The target was an ATP-dependent zinc protease from Verrucomicrobiales, possibly a single domain of it.

Target sequence: MRRIFKAVPEAVEASSQEAAASLGLPWRGTGMPRLVIGRREWISLPDLGVSPLNAKTDSGARSSSIHAENVTLSEDEKSVRFTTLNHYNEEIACEAPVVRIGKVRSSTGRARRRIFIETTAVLPGGFSWTILVSLANRSEMLCPMLLGRRALSGFFLIDPQGAHLLGQRRHLPGEKK

Starting minibinder sequence: DKSEEIFSMMRQIIARLDAGEKLNAAQEDFFMELVHELFIRGADEAKAPELQRQFMRKIARQQ

Modelled complex:
């Protein structure tokens, strides 16, 4: 297992100070460490019952996404049911709270609804946080789970040469050894 | 107490969102740095995750 990167670059601290100043806040920064993650990391989504997922880290995508099929909104549109696949290709039935329903255009220009849910993500070693995830049909993708900028910001630095730097899938909480 | 300073900043940012202000990407990133700071300091196990959830819901709804 590779070492966790413990230093924040000076340029990142300067950017944080500028952002704080723009909000009228006297933040000086602390140089607190961030976790170093690879281009791929194992995750668990325990509130969805989905584990493990071999997620792609993607600082160029604003939002996270997960492969979803059989998507059904509740009548009040406050929750959604769908199915997805874990790394072992097991079909998992999921239900999650809806935080936004947006629109995106397909390659043909047709508007399609895009559902954003909230869920907990957990890494090997037990670090957990709340992420927003869009539901998308990713059946033609090599990666059913993408962690976007909003899920990564503040917590991580990406080493593009690395994969699974935080640990193996057996180290996710709840996995049988 | 540094943790209380951070909670106060987080609440001030959330209040700006409640007042209708939109945040730019750097300001969103700064909020997430505050969340991370609280997590590694071992601050109140319920308060930091709750504020993070509130923030994420509010910025998602501004899209």
């Amino acid at each position: 297992m590779r070492r966790i990167f413990k230093a924040v670059p000076e340029a990142v601290e300067a950017s944080s100070q500028e952002a704080a100043a723009s909000l009228g806040l006297p933040w000086r920064g602390t140089g607190m460490p961030r976790l170093v993650i690879g281009r791929r990391e194992w995750i668990s989504l325990p509130d969805l019952g989905v584990s493990p997922l071999n997620a792609k880290t993607d600082s160029g995508a604003r939002s996270s996404s997960i492969h979803a099929e059989n998507v059904t909104l509740s009548e009040d549109e406050k929750s959604v049911r769908f199915t997805t696949l874990n790394h072992y290709n097991e079909e998992i039935a999921c239900e999650a709270p809806v935080v936004r329903i947006g629109k995106v255009r397909s390659s043909t220009g047709r508007a399609r609804r895009r559902i954003f849910i909230e869920t907990t993500a957990v890494l090997p070693g037990g670090f957990s946080w709340t992420i927003l995830v869009s539901l998308a049909n990713r059946s033609e993708m090599l990666c059913p789970m993408l962690l976007g900028r909003r899920a990564l910001s503040g917590f991580f630095l990406i080493d593009p040469q690395g994969a699974h730097l935080l640990g193996q899938r057996r180290h996710l909480p709840g996995e049988k050894k | 107490d540094k943790s209380e300073e951070i909670f106060s900043m987080m609440r001030q940012i959330i209040a700006r969102l409640d007042a209708g202000e939109k945040l730019n990407a750097a300001q969103e990133d700064f909020f997430m740095e505050l969340v991370h700071e609280l997590f590694i300091r071992g601050a109140d196990e319920a308060k930091a995750p709750e504020l993070q959830r509130q923030f994420m819901r509010k910025i998602a709804r501004q899209q």

All structures and binding effects here are model predictions, and experiments might show otherwise.

E28F, checked in silico, looked like a large downgrade from the starting design, which served as the first template. Binder E28, on helix 2, had formed a salt bridge with target R150, and with phenylalanine there the model could not place the binder reliably. Losing the negative charge beside an arginine was the likely cost.

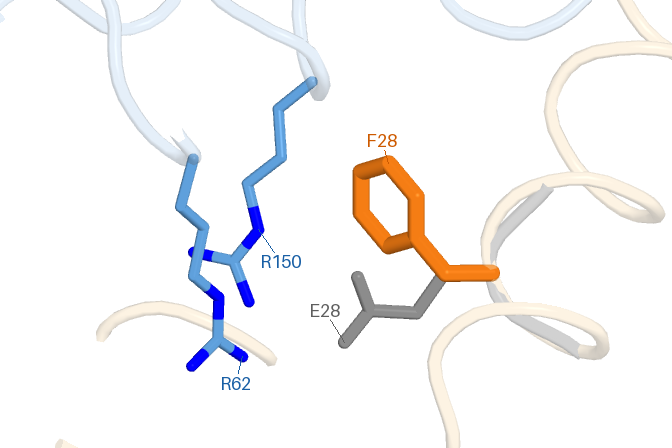
E28F laid onto the template's pose near target R62 and R150, with the old side chain gray, the new one orange and target residues blue. In every panel, a dashed line is a polar contact in that particular model; the description keeps to bonds found in a majority of the models.

The R16F+A26E mutant was predicted to bind less avidly than the template. Binder R16, on helix 1, had rested against target L23 and hydrogen-bonded to its backbone, which phenylalanine cannot do. Binder A26, on helix 2, had only grazed target A19. No dependable pose emerged, and either swap could have been responsible.

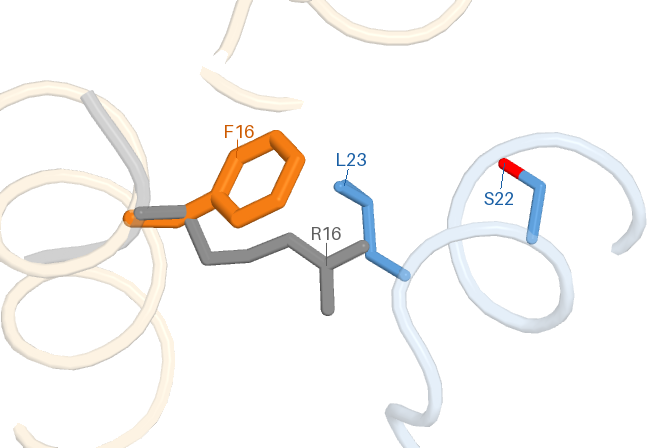
R16F laid onto the template's pose, with target S22 and L23.

Given H36Y, the model expected greatly improved binding. On binder helix 2, H36 had hydrogen-bonded to the backbone of target P33 and G154 and packed against R34, G154 and F155. Tyrosine kept the P33 bond, traded G154 for a backbone bond to L35, and added F127 to its packing. Its longer reach and larger ring seemed to suit this partly aromatic site, even though the binder's C-terminal end lost hydrogen bonds to target R100 and R62. This mutant became the template.

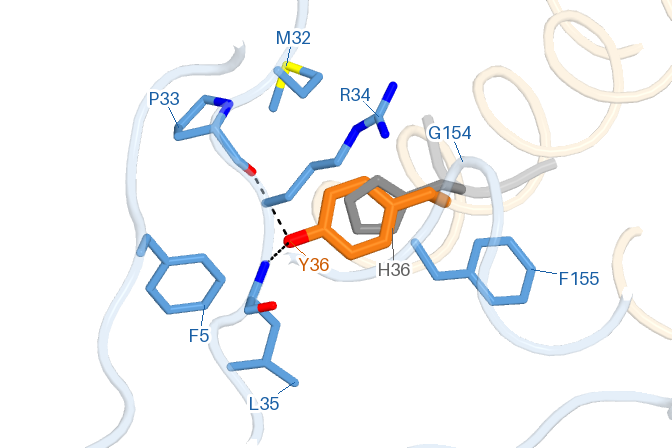
H36Y among target residues including P33, R34, L35, G154 and F155.

Taken on its own, L23E appeared to strongly disfavor binding in the model. Binder L23, in the loop before helix 2, had only brushed the target's own L23, and the mutant had no trustworthy pose. So light a contact explained little, though a charge may have been unwelcome in this nonpolar spot.

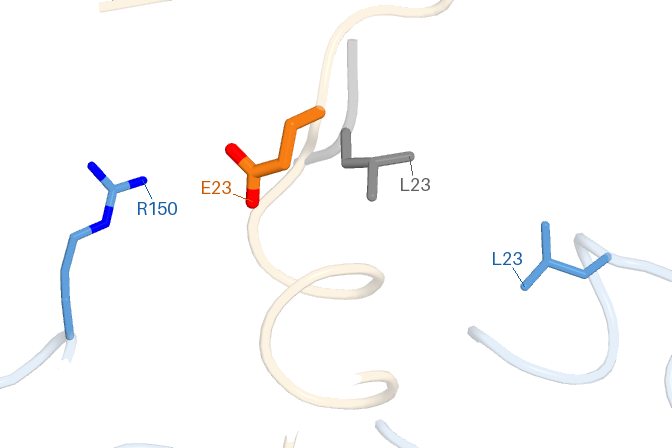
Binder swap L23E, with target L23 and R150.

The Q63D variant was computed to bind more tightly than the template. The binder's last residue had only skimmed target R62 and R100, but as aspartate it formed salt bridges with R62 and R150 and lay against R100. An acid plausibly complemented this cluster of arginines. Elsewhere, binder E5 paired with target R28, binder K2 came near that same positive charge, and binder R61 lost its bond to the backbone of target V99. Q63D was carried forward.

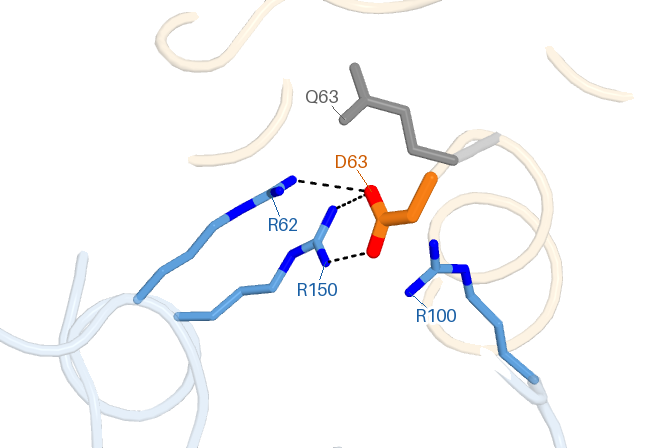
Q63D with target R62, R100 and R150.

D63F, checked in silico, looked like a severe downgrade. Phenylalanine packed against target R100, F116 and R150, and its backbone hydrogen-bonded to R100, but the salt bridges were gone. Together with the glutamine result, this suggested that charge mattered more here than added contact surface.

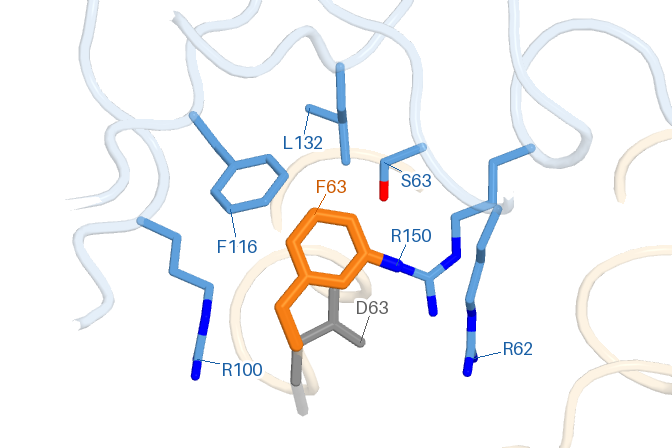
D63F with target residues including R62, R100, F116 and R150.

The E33P+I40L mutant was expected to bind far less avidly than the template. Binder E33 had hydrogen-bonded to target S16 and paired with R34, whereas proline merely lay against G154 and might also have distorted helix 2. Binder I40 had packed against target F5 and M32, but leucine found no lasting partner. Binder Y36 also lost its bond to target P33. The damage could not be divided between the swaps.

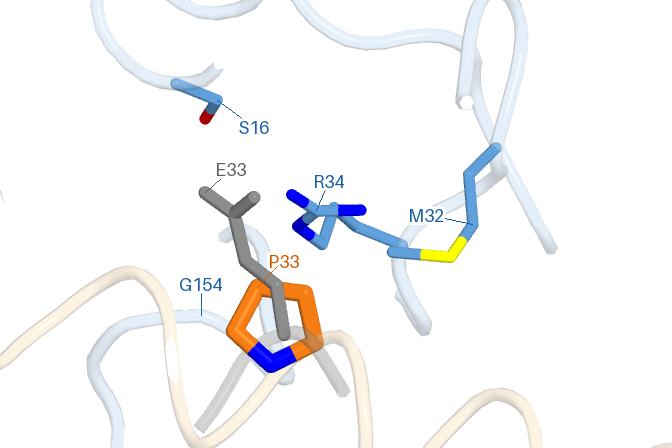
E33P with target S16, M32, R34 and G154.

Given R53L, the model expected essentially unaltered binding. On binder helix 3, leucine kept the arginine's packing against target E118 but gave up the salt bridge, suggesting that this charge pair contributed little. The template retained R53.

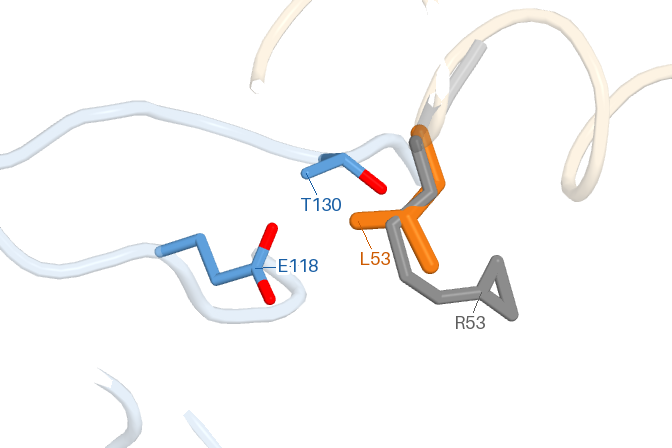
R53L with target E118 and T130.

By itself, L34F appeared to weigh heavily against binding in the prediction. Binder L34, on helix 2, had touched target W27 in the starting design but had no consistent contact in the template. The mutant could not be placed with confidence. Contacts did not explain this, although the ring may have crowded the binder's core or W27.

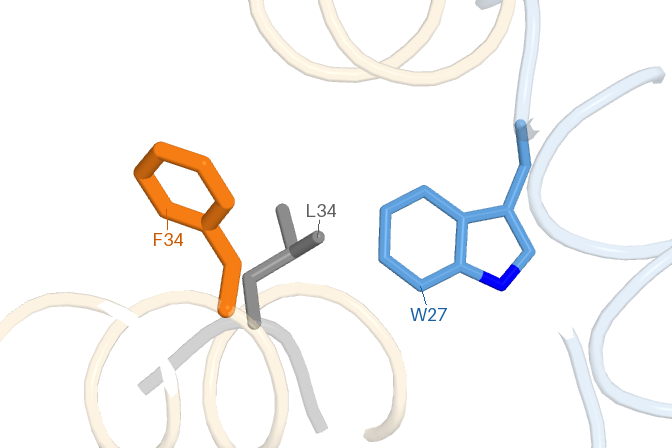
L34F laid onto the template's pose, with target W27.

The E28D variant was predicted to bind much less tightly than the template. Aspartate kept the salt bridge to target R150, while binder M56 lost contact with target T130, and binder K2 and E5 parted from target R28. The shorter acid may have shifted the binder to reach its partner. With E28F, this suggested that position 28 needed both charge and length.

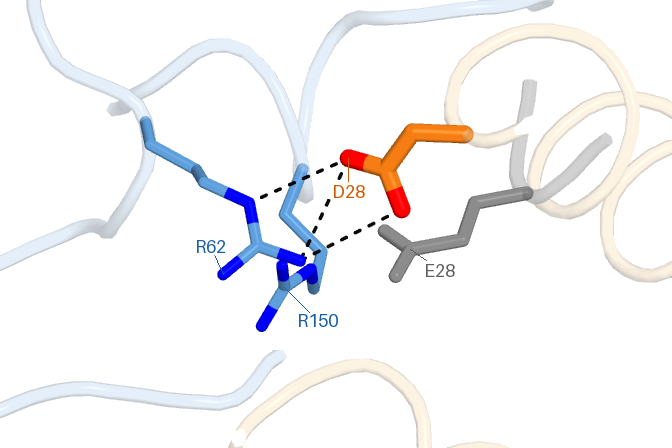
E28D with target R62 and R150.

M32W, checked in silico, looked like a wash. On binder helix 2, tryptophan packed against target F155 just as methionine had. Binder F39 and M56 picked up target G126 and I131, while binder Q52 lost its packing on target T130. There seemed to be room for the ring but no reward, and M32 stayed.

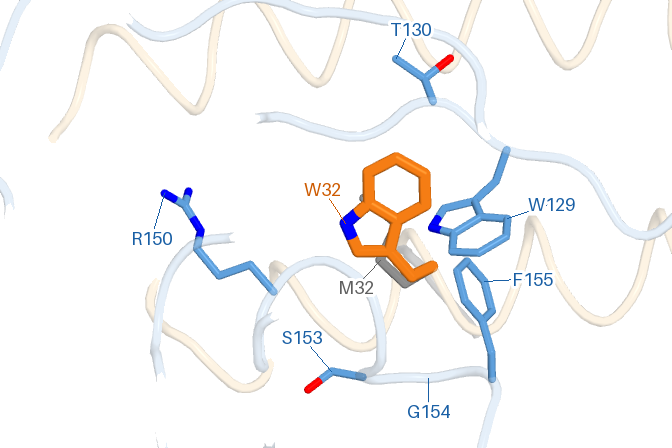
M32W with target residues including W129, G154 and F155.

The A25E mutant was predicted to bind more avidly than the template. Binder A25, early in helix 2, had lacked a regular partner, and glutamate formed a salt bridge with target R149. Target R62 also switched from binder D63 to E28, binder E37 gained a hydrogen bond to target T30, and binder E5 lost target R28. Another acid facing the target's arginines was the likely benefit, and this became the template.

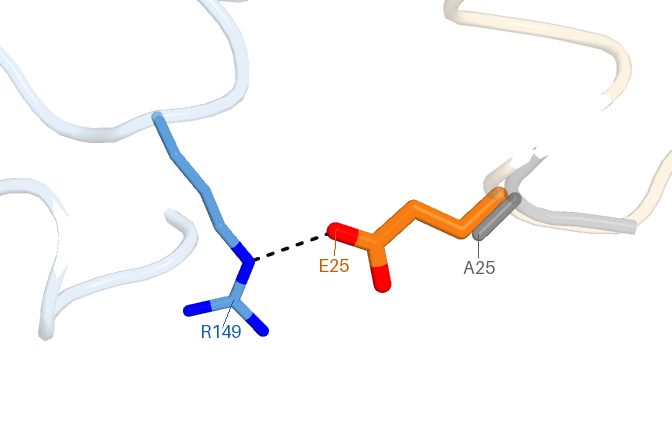
A25E with target R149.

Given I6F, the model expected sharply diminished binding. Binder I6, on helix 1, had packed against target W27, and no reliable pose survived the swap. The rigid, larger ring may not have fitted beside the tryptophan.

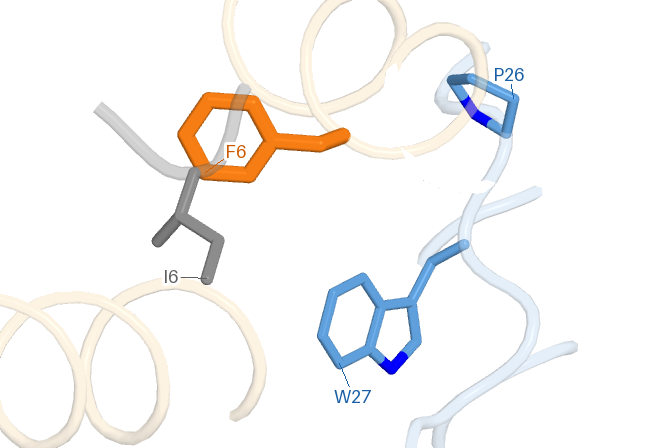
I6F laid onto the template's pose, with target P26 and W27.

Taken together, M32T+A60M appeared strongly unfavorable to binding in the model, which settled on no convincing pose. Binder M32 had packed against target F155, and binder A60, on helix 3, against target V99 and L132. Threonine may have been too short for the first site, or methionine too large for the second, but neither was tested alone.

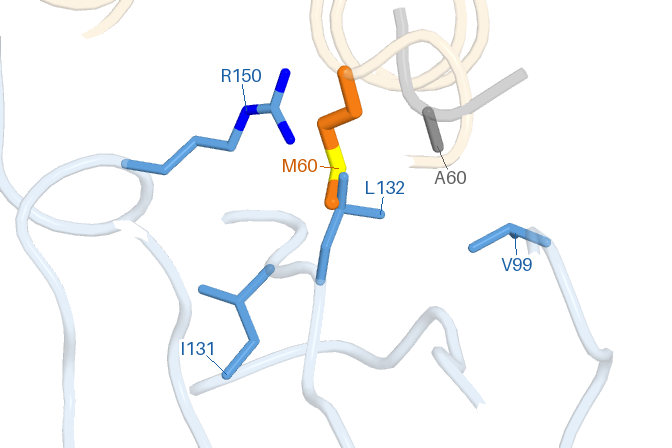
A60M laid onto the template's pose, with target V99, I131, L132 and R150.

The M10A+P49H variant was computed to bind more tightly than the template. Binder position 10, on helix 1, made no sustained target contact before or after. On helix 3, P49 had also lacked one, but histidine hydrogen-bonded to the side chain and backbone of target S128. Binder Y36 and F39 added packing against target M32 and F155 respectively, while binder E37 left target W27. The S128 bonds offered a plausible explanation, though neither swap was isolated. Both were carried forward.

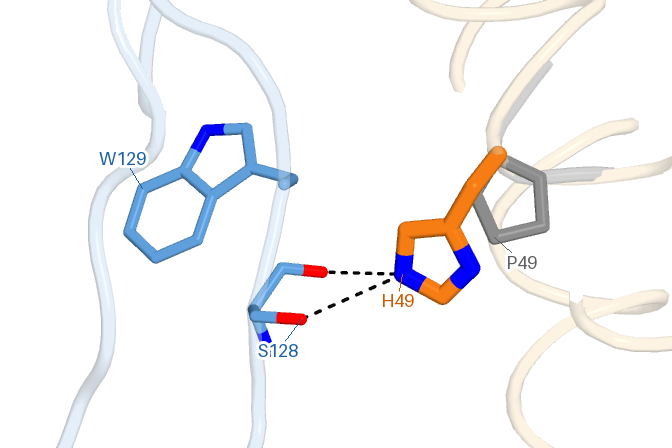
P49H with target S128 and W129.

I59V, checked in silico, looked about neutral. On binder helix 3, isoleucine had packed against target R150, which the shorter valine hardly reached. Binder M56 gained contact with R150, perhaps compensating. The template kept I59.

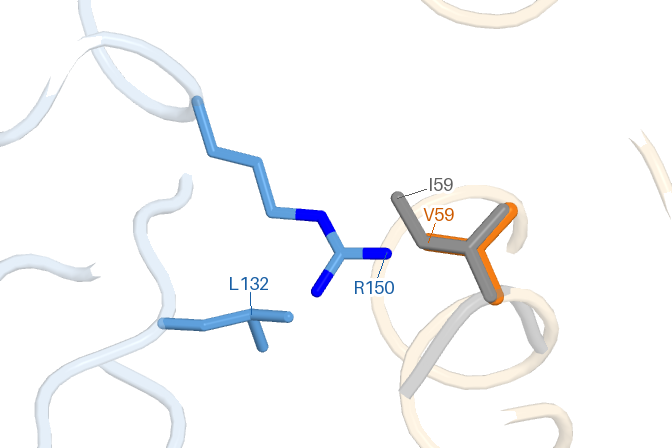
I59V with target L132 and R150.

The best design carried M10A+A25E+H36Y+P49H+Q63D. It had a confidently modelled interface and was predicted to bind far better than the start.

Final sequence: DKSEEIFSMARQIIARLDAGEKLNEAQEDFFMELVYELFIRGADEAKAHELQRQFMRKIARQD

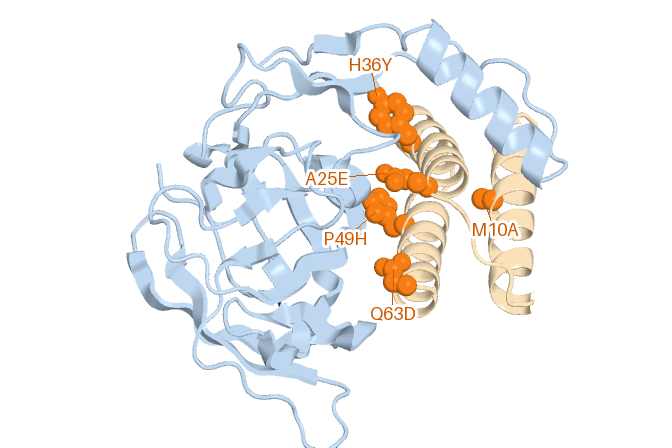
The whole final complex, with the target pale blue, the binder pale orange and side chains that differ from the start as orange spheres.

Overall, the predictions favored acids facing the target's arginines: binder E25 at R149, full-length E28 at R62 and R150, and D63 at R150 beside R100. The largest predicted gain came from tyrosine at binder position 36, which bonded to the backbone of target P33 and L35 and packed against F127 and F155. Binder M32, V35 and F39 also covered F155, with methionine or tryptophan serving at 32.

The favored design also kept binder R16 at target L23, E33 at S16 and R34, I40 at F5 and M32, and a small A60 at V99 and L132, and it placed H49 at S128. These positions were changed only in paired swaps, so their individual value remained uncertain. Binder positions 53 and 59 tolerated leucine and valine respectively. The predictions argued against phenylalanine at binder positions 6, 28, 34 and 63, a shorter acid at 28, and glutamate in place of the binder's L23.